Scientist: What stands out on this target is a phenylalanine on a helix, its aromatic ring within reach of a binder. The target is a polymerase nucleotidyl transferase domain-containing protein from Bacteria, perhaps only one domain of it, and the binder is a nanobody. Residues are counted sequentially along each chain as shown, not by an antibody scheme.
The target: MKKKLENIIDNLRELSPTLQKQFAVEAIELFGSYSRKENNSKSDLDLLVTFSKTPSLLKFIALENFLTDKIGVQVDLVMKDSLKPQLRSAILNSSFLI
The starting nanobody: QVQLQESGGGLVQAGGSLRLSCAGSGRDVNFDDMAWFRQAPGKEREFVSSIFLPGGVPVYRDSVKGRFTIARDNAANAVYLQMNSLKPEDTAVYYCAANEKGSFSQYWGQGTQVTVSS

Predicted starting complex, target first:
């Protein structure tokens, strides 16, 4: 469990140059069940993303698929700037910057 | 009335090659981001390759890297996928997708079947 999350974090950090240059990603944060260590073998990996430039819908879909392929678990990608106000503080309170 | 049309699919033996093409038809539009996806029966659609502006540096899913090459022709408003060393697991319907610059309109083609026999 601890090893799995550490491997995911290492993988994301290794991908950082590609995410930055090819997908305009400025930052990625872990949230949800993985951030609270409540994940199981079926849990999706919840990631908040900040872009340096607003992506097309195609670029966003491609990024989510690309990360799922690289990490080996289903990634649910959420734009940080699209969080609804009533959910924002709860999610950010438990998020972990990668 | 903008439509993307894929072509170049077919049946090929493992180890063989195919070249997919995708071009827009209808009104003249500028595409900025272009990509290929694929979907095998009973599976979700998956990313294959992209070529995004600015810069136009290709990105590939790991399973096709080194075997597939994406390229675009801005004058023809087209994108291509050269597929070499094909494997049976590459069998799928291949979809072209493109984003129209400035309007946030996203277009998908109808798909072209690629079948790789062993």
What surrounds that ring?

Colleague: It is the target's Phe23, and the nanobody's Phe52 and Val59, both in CDR2, pack against it. Next to it is a greasy helical strip, Leu58, Ile61 and Ala62, met by the nanobody's Ala35, Ala97, Phe37 and Phe47. Charge and polarity frame the patch: the nanobody's Arg61 pairs with the target's Asp69, its Asp62 pairs with Lys70, and its Asp33 hydrogen-bonds to Ser56. All of this is modelled, and every shift in binding we discuss is a prediction, not a measurement.

Scientist: Start with CDR1. The first trial makes p.Asp33Lys and p.Met34Leu together. Asp33 has that hydrogen bond to Ser56, while Met34 only grazes Leu58. What happens?

Colleague: The pair ranks far lower than the starting nanobody, which remains the working design. The model offers no trustworthy placement for the new side chains, so there are no new contacts to read. One plausible problem is charge: lysine replaces an acid in a neighborhood that includes the target's Lys59.

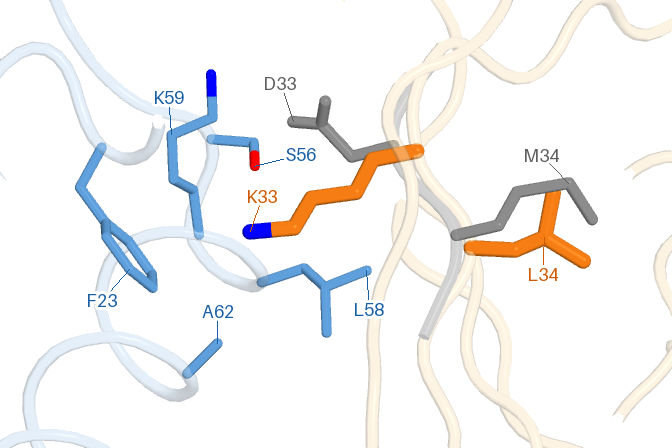
p.Asp33Lys and p.Met34Leu (orange) over the old side chains (gray), laid onto the earlier pose, with the target's Ser56, Leu58 and Lys59 among the residues in blue. Here and below, any dashes link polar atoms that lie close in one sampled model; the text follows the consensus of the predictions, so the two can differ.

Scientist: The second trial is gentler on paper: p.Asp33Asn, p.Phe52Tyr and p.Asn99Asp. Asp33 bonds to Ser56, Phe52 packs on Phe23, Lys59 and Ala62, and Asn99, in CDR3, rests against Ser56.

Colleague: Computed binding goes down by a large margin, and the working design is unchanged. Again the pose is too uncertain to give contacts. Tyrosine does put a polar hydroxyl on a ring that sits among greasy neighbors, which may hurt, but three changes came together and none can be singled out.

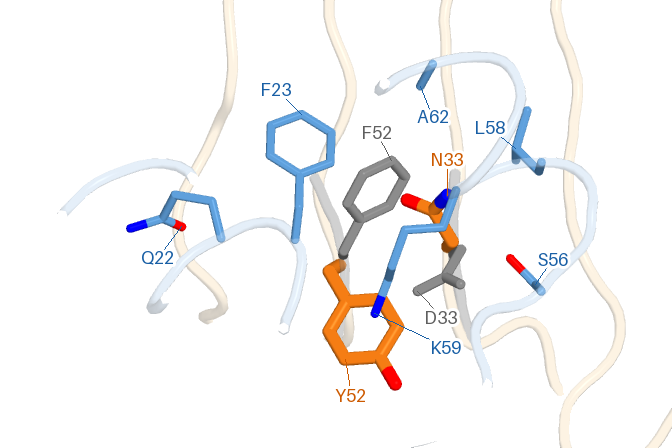
p.Phe52Tyr and p.Asp33Asn laid onto the earlier pose, near the target's Phe23, Ser56, Lys59 and Ala62.

Scientist: Next, p.Asp33Ser, p.Ala35Trp and p.Val57Ser. Ala35 is the small CDR1 residue against Leu58, and Val57, in CDR2, packs on the target's Gln22.

Colleague: This trial comes out behind in the prediction, plainly though not by the widest margin. The working design stays. No reliable contacts emerge for the three new residues. My guess is size: tryptophan is far bulkier than the alanine it replaces in an already packed spot.

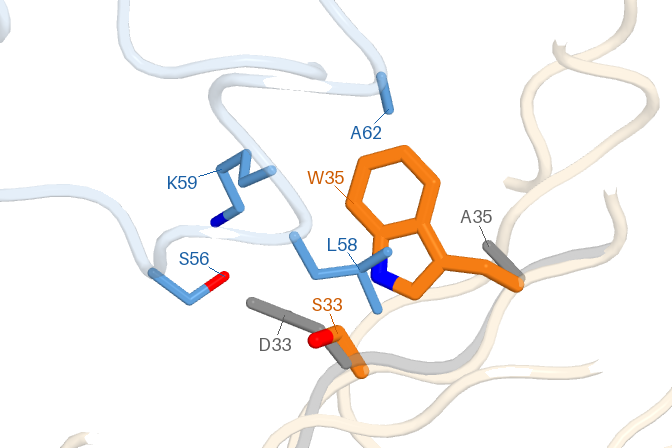
p.Ala35Trp and p.Asp33Ser laid onto the earlier pose, with the target's Ser56, Leu58, Lys59 and Ala62.

Scientist: And if Val57 is left alone? The fourth trial has only p.Asp33Asn and p.Ala35Trp, so the Ser56 hydrogen bond and the Leu58 packing are both in play.

Colleague: It also scores below the working design, which we keep. So sparing Val57 doesn't rescue the tryptophan combination. The model can't settle the new side chains, and the same concern about bulk at position 35 fits here.

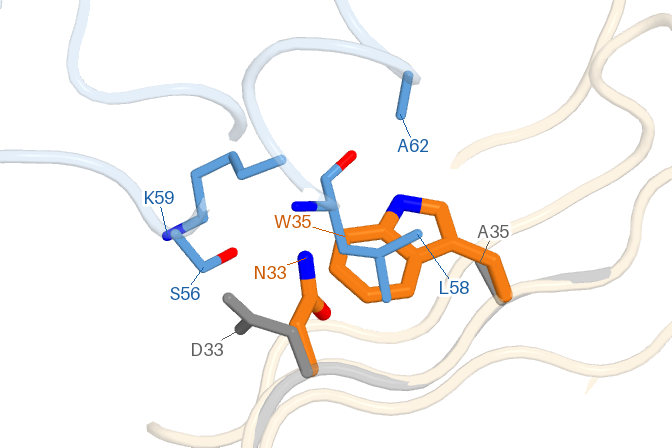
p.Asp33Asn and p.Ala35Trp laid onto the earlier pose, beside the target's Ser56, Leu58, Lys59 and Ala62.

Scientist: The fifth trial puts in two phenylalanines: p.Ala35Phe and p.Val59Phe, along with p.Asp33Gly. Val59 packs on Gln22, Phe23 and Phe66, so would more aromatic surface help there?

Colleague: Not in this company: the triple ranks far lower, and the working design holds. Its interface isn't resolved with any confidence. Glycine has no side chain to reach Ser56, which is a likely cost, though the two larger rings may matter just as much.

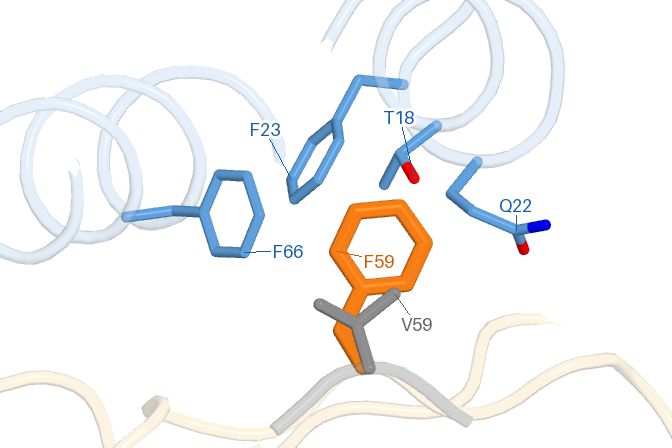
p.Val59Phe laid onto the earlier pose, facing the target's Thr18, Gln22, Phe23 and Phe66.

Scientist: Now p.Leu53Ile with p.Asn99Met. Leu53 is a CDR2 residue that just brushes Lys59; Asn99 packs on Ser56.

Colleague: Computed binding goes down sharply, so nothing is carried forward. The contacts don't explain it, because the pose is unreliable. Leucine to isoleucine is a modest swap, whereas methionine trades a polar side chain for a greasy one beside a serine. That is suggestive, no more.

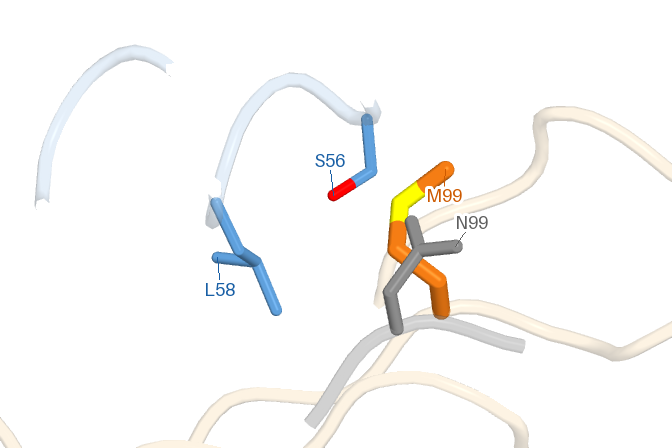
p.Asn99Met near the target's Ser56 and Leu58.

Scientist: What if the charge at 33 is kept? The seventh trial uses p.Asp33Glu, with p.Ala97Pro in CDR3, where the alanine packs on Leu58.

Colleague: It comes out behind, by a plain margin, and the working design stays put. No dependable contacts are modelled. Glutamate has the right charge but is longer than aspartate, so it may not fit the same short reach to Ser56; the proline could equally be to blame.

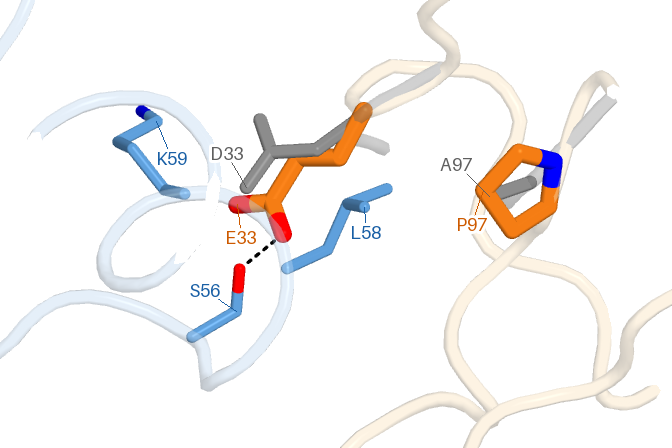
p.Asp33Glu and p.Ala97Pro near the target's Ser56, Leu58 and Lys59.

Scientist: Then p.Met34Leu, p.Phe52Trp and p.Ala97Thr. That touches the light contact to Leu58, the ring over Phe23, Lys59 and Ala62, and the small alanine on Leu58.

Colleague: The trial scores far below the working design, which is retained. The new residues have no well-defined positions. Tryptophan keeps the aromatic character but is larger than phenylalanine, and threonine is larger than alanine, so crowding is a reasonable suspicion.

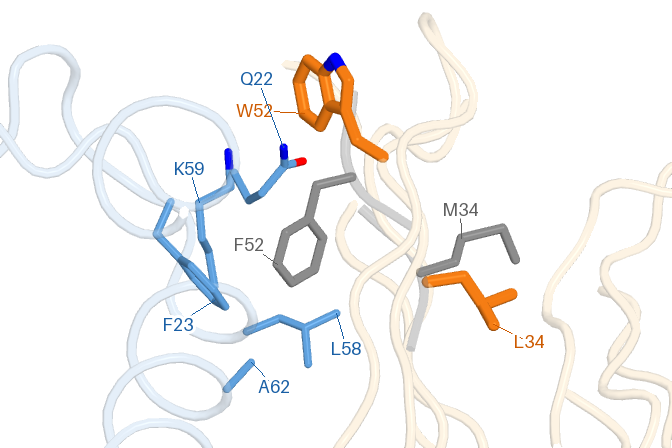
p.Phe52Trp and p.Met34Leu laid onto the earlier pose, around the target's Phe23, Leu58, Lys59 and Ala62.

Scientist: The ninth trial takes both residues that touch Ser56: p.Asp33Thr and p.Asn99Arg.

Colleague: It ranks far lower, and the working design survives intact. What replaces the two Ser56 contacts is unclear in the model. Threonine can still hydrogen-bond but lacks the negative charge, and arginine adds a long positive side chain not far from the target's Lys59.

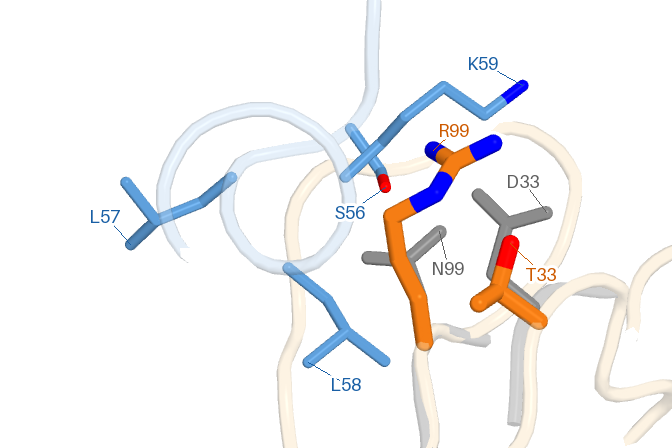
p.Asn99Arg and p.Asp33Thr laid onto the earlier pose, near the target's Ser56, Leu57, Leu58 and Lys59.

Scientist: Suppose arginine goes in at both places: p.Asp33Arg and p.Asn99Arg, plus p.Val59Phe. The old contacts are Ser56 for the first two, and Gln22, Phe23 and Phe66 for the valine.

Colleague: Computed binding drops a long way, and we stay with the same working design. No clear set of contacts comes out. Two added positive charges and a lost negative one look unhelpful near Lys59, though the phenylalanine's share can't be separated.

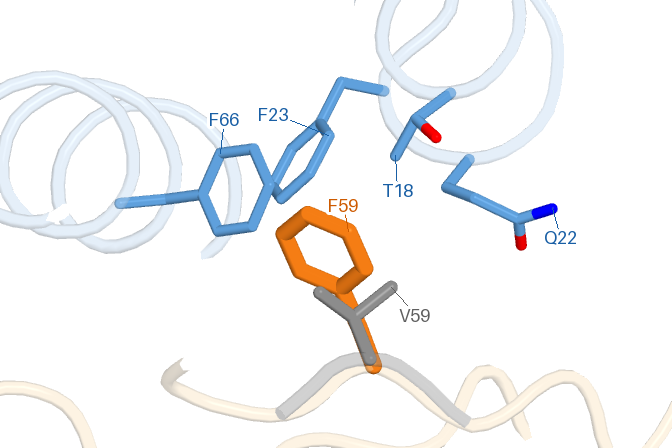
p.Val59Phe laid onto the earlier pose, with the target's Thr18, Gln22, Phe23 and Phe66.

Scientist: Back to p.Asp33Glu, this time with p.Ala97Arg. Ser56 and Leu58 are again the old partners.

Colleague: This one comes out far behind, so the working design stands. The arrangement is not confidently modelled, but there is a useful comparison: glutamate with proline at 97 is behind by less. With Glu33 common to both, arginine looks the poorer partner of the two, perhaps because it is large and charged where alanine meets a leucine.

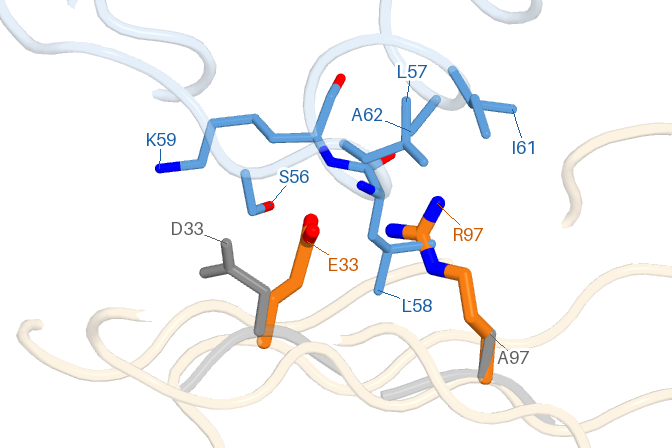
p.Asp33Glu and p.Ala97Arg laid onto the earlier pose, near the target's Ser56, Leu58, Lys59 and Ile61.

Scientist: The twelfth trial covers more ground: p.Asp33Gly, p.Phe52Arg and p.Gln106Lys. Gln106 is the CDR3 residue packed on Leu57.

Colleague: It ranks lower, a plain loss, and isn't adopted. The prediction leaves the new contacts open. Arginine at 52 would swap a ring for a positive charge next to Lys59, which is a fair reason for doubt, but the three changes remain tangled.

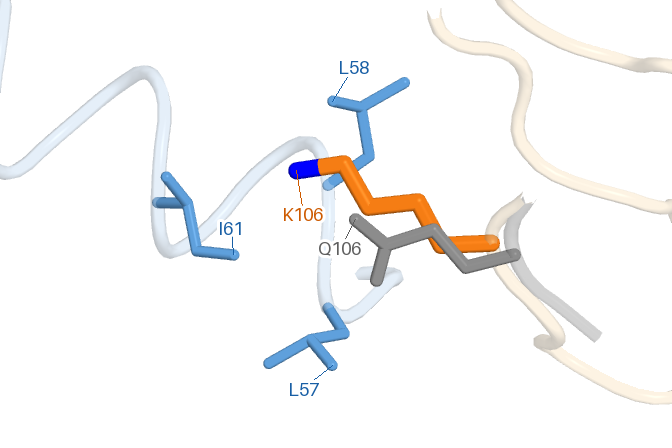
p.Gln106Lys laid onto the earlier pose, close to the target's Leu57, Leu58 and Ile61.

Scientist: If Ala97 faces a leucine, why not give it one? The next trial is p.Ala97Leu with p.Leu53Ile.

Colleague: The greasy match doesn't pay off: the pair scores far below the working design, which is kept. The pose is too vague to show why. Leucine suits Leu58 in polarity, so its greater size is the likelier objection.

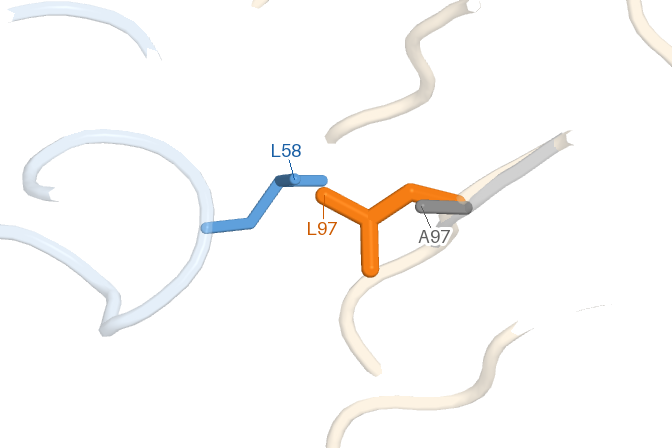
p.Ala97Leu laid onto the earlier pose, against the target's Leu58.

Scientist: And p.Asp33Arg with p.Val57Leu? That replaces the hydrogen bond to Ser56 and the valine on Gln22.

Colleague: Computed binding goes down heavily, and the working design is still the starting nanobody. No firm contacts are available. As with lysine at 33, a positive charge near Lys59 is the simplest suspect, with the leucine's effect unknown.

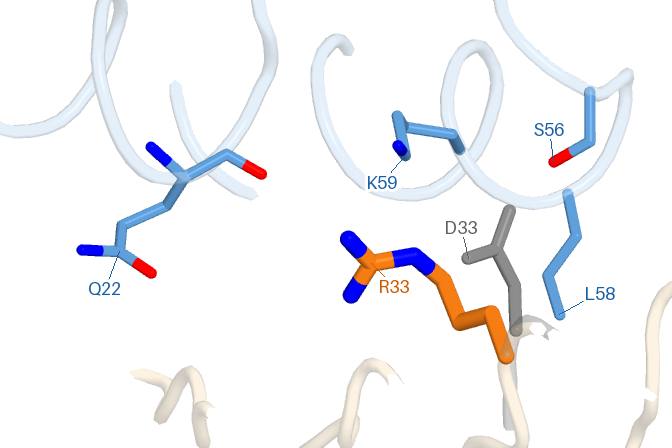
p.Asp33Arg laid onto the earlier pose, near the target's Gln22, Ser56, Leu58 and Lys59.

Scientist: The fifteenth trial leaves 33 alone: p.Pro54Asp, p.Asn99Thr and p.Gln106Met. Pro54, in CDR2, has no steady contact with the target, Asn99 sits on Ser56, and Gln106 on Leu57.

Colleague: It comes out far ahead in the prediction, and all three changes go into the working design. Asp54 now forms a salt bridge with Lys59, Thr99 packs on both Ser56 and Leu58, and Met106 covers Leu57 and Leu58. A negative charge facing a lysine and greasier side chains facing leucines make good chemical sense. Some contacts are lost, including Phe52 on Phe23, and the credit belongs to the trio, not to any one member.

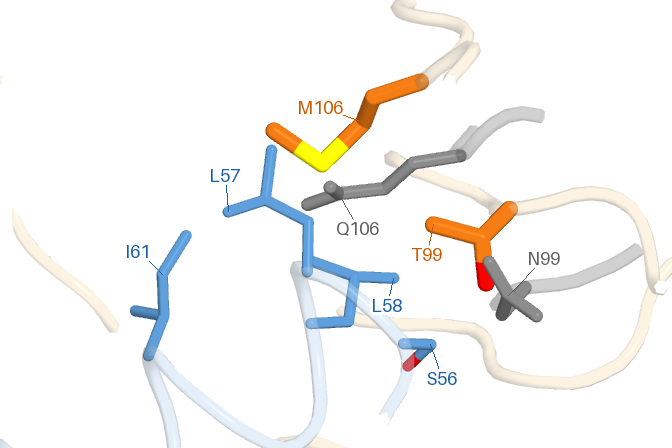
p.Gln106Met and p.Asn99Thr near the target's Ser56, Leu57, Leu58 and Ile61.

Scientist: On top of that, p.Pro58Thr in CDR2 and p.Ser105Asp in CDR3. Neither old residue steadily touches the target, so can they matter?

Colleague: In the prediction they do: the pair ranks higher, and both join the working design. Yet neither new residue touches the target either. The differences are elsewhere: Phe52 is back on Phe23, Arg61 packs on Asn65 and pairs with Asp69, and Asp54 lets go of Lys59. Any effect would have to be indirect, and the contacts don't show how it arises.

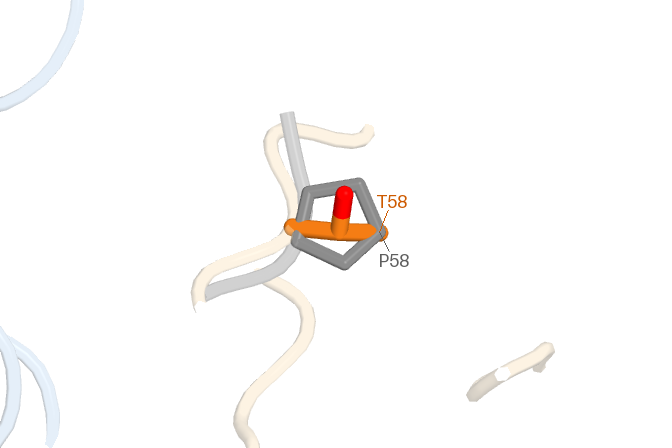
p.Pro58Thr, with no target residue close enough to be drawn.

Scientist: One more set: p.Phe31Leu, p.Phe52Asp and p.Gly55Asp. Phe31 and Gly55 have no steady contacts, but Phe52 packs on Phe23, Lys59 and Ala62.

Colleague: This trial scores level with the working design, so it isn't carried forward. Asp52 makes a salt bridge with Lys59, and so does the unchanged Asp33, while Leu31 and Asp55 stay clear of the target. Perhaps the new charge pairing roughly offsets the lost aromatic packing.

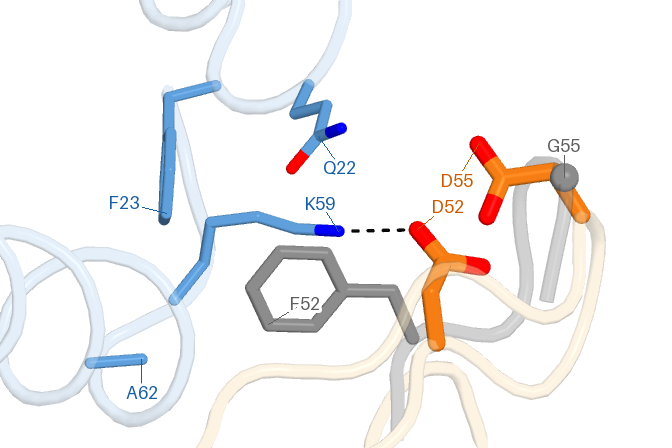
p.Phe52Asp and p.Gly55Asp near the target's Gln22, Phe23, Lys59 and Ala62.

Scientist: Where does that leave the best design overall?

Colleague: It is the one from the sixteenth trial, with Asp54, Thr58, Thr99, Asp105 and Met106. It ranks far higher than the starting nanobody, though confidence in its modelled interface is only moderate. In that final model, Asp54 pairs with the target's Lys53.
The final nanobody: QVQLQESGGGLVQAGGSLRLSCAGSGRDVNFDDMAWFRQAPGKEREFVSSIFLDGGVTVYRDSVKGRFTIARDNAANAVYLQMNSLKPEDTAVYYCAATEKGSFDMYWGQGTQVTVSS

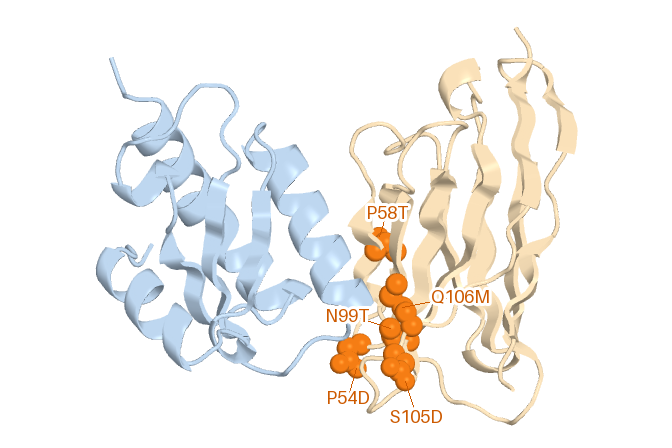
The whole final complex, target in pale blue and nanobody in pale orange, with the side chains that differ from the start as orange spheres.

Scientist: So what does this target want from a binder?

Colleague: The predictions favor a greasy center with charges matched around it. Against Leu57 and Leu58, they favor a methionine at 106 and a threonine at 99, though these arrived together with Asp54. Lysine at 106, and aspartate, methionine or arginine at 99, appear only in sets that rank lower.

Scientist: And the small residues?

Colleague: Keep alanine at 35 and 97, where the nanobody meets Leu58. Every set with something larger there falls behind. Valine at 57 and 59 is also the safer choice, facing Gln22 and Phe23.

Scientist: Position 33?

Colleague: Keep aspartate, which hydrogen-bonds to Ser56. Seven replacements, glutamate and asparagine among them, all sit in lower-ranking sets, but never alone, so the case is consistent rather than proven. At 52, phenylalanine suits Phe23 and Ala62; tyrosine, tryptophan and arginine come in losing sets, while aspartate comes in one that breaks even.

Scientist: What about the charges?

Colleague: Put acids near Lys53 and Lys59, as Asp54 does, and avoid adding positive charge there. At the far edge, Arg61 pairs with Asp69 and Asp62 with Lys70. No trial alters those two, or Phe37 and Phe47 on the greasy strip, so keeping them rests on their modelled contacts alone.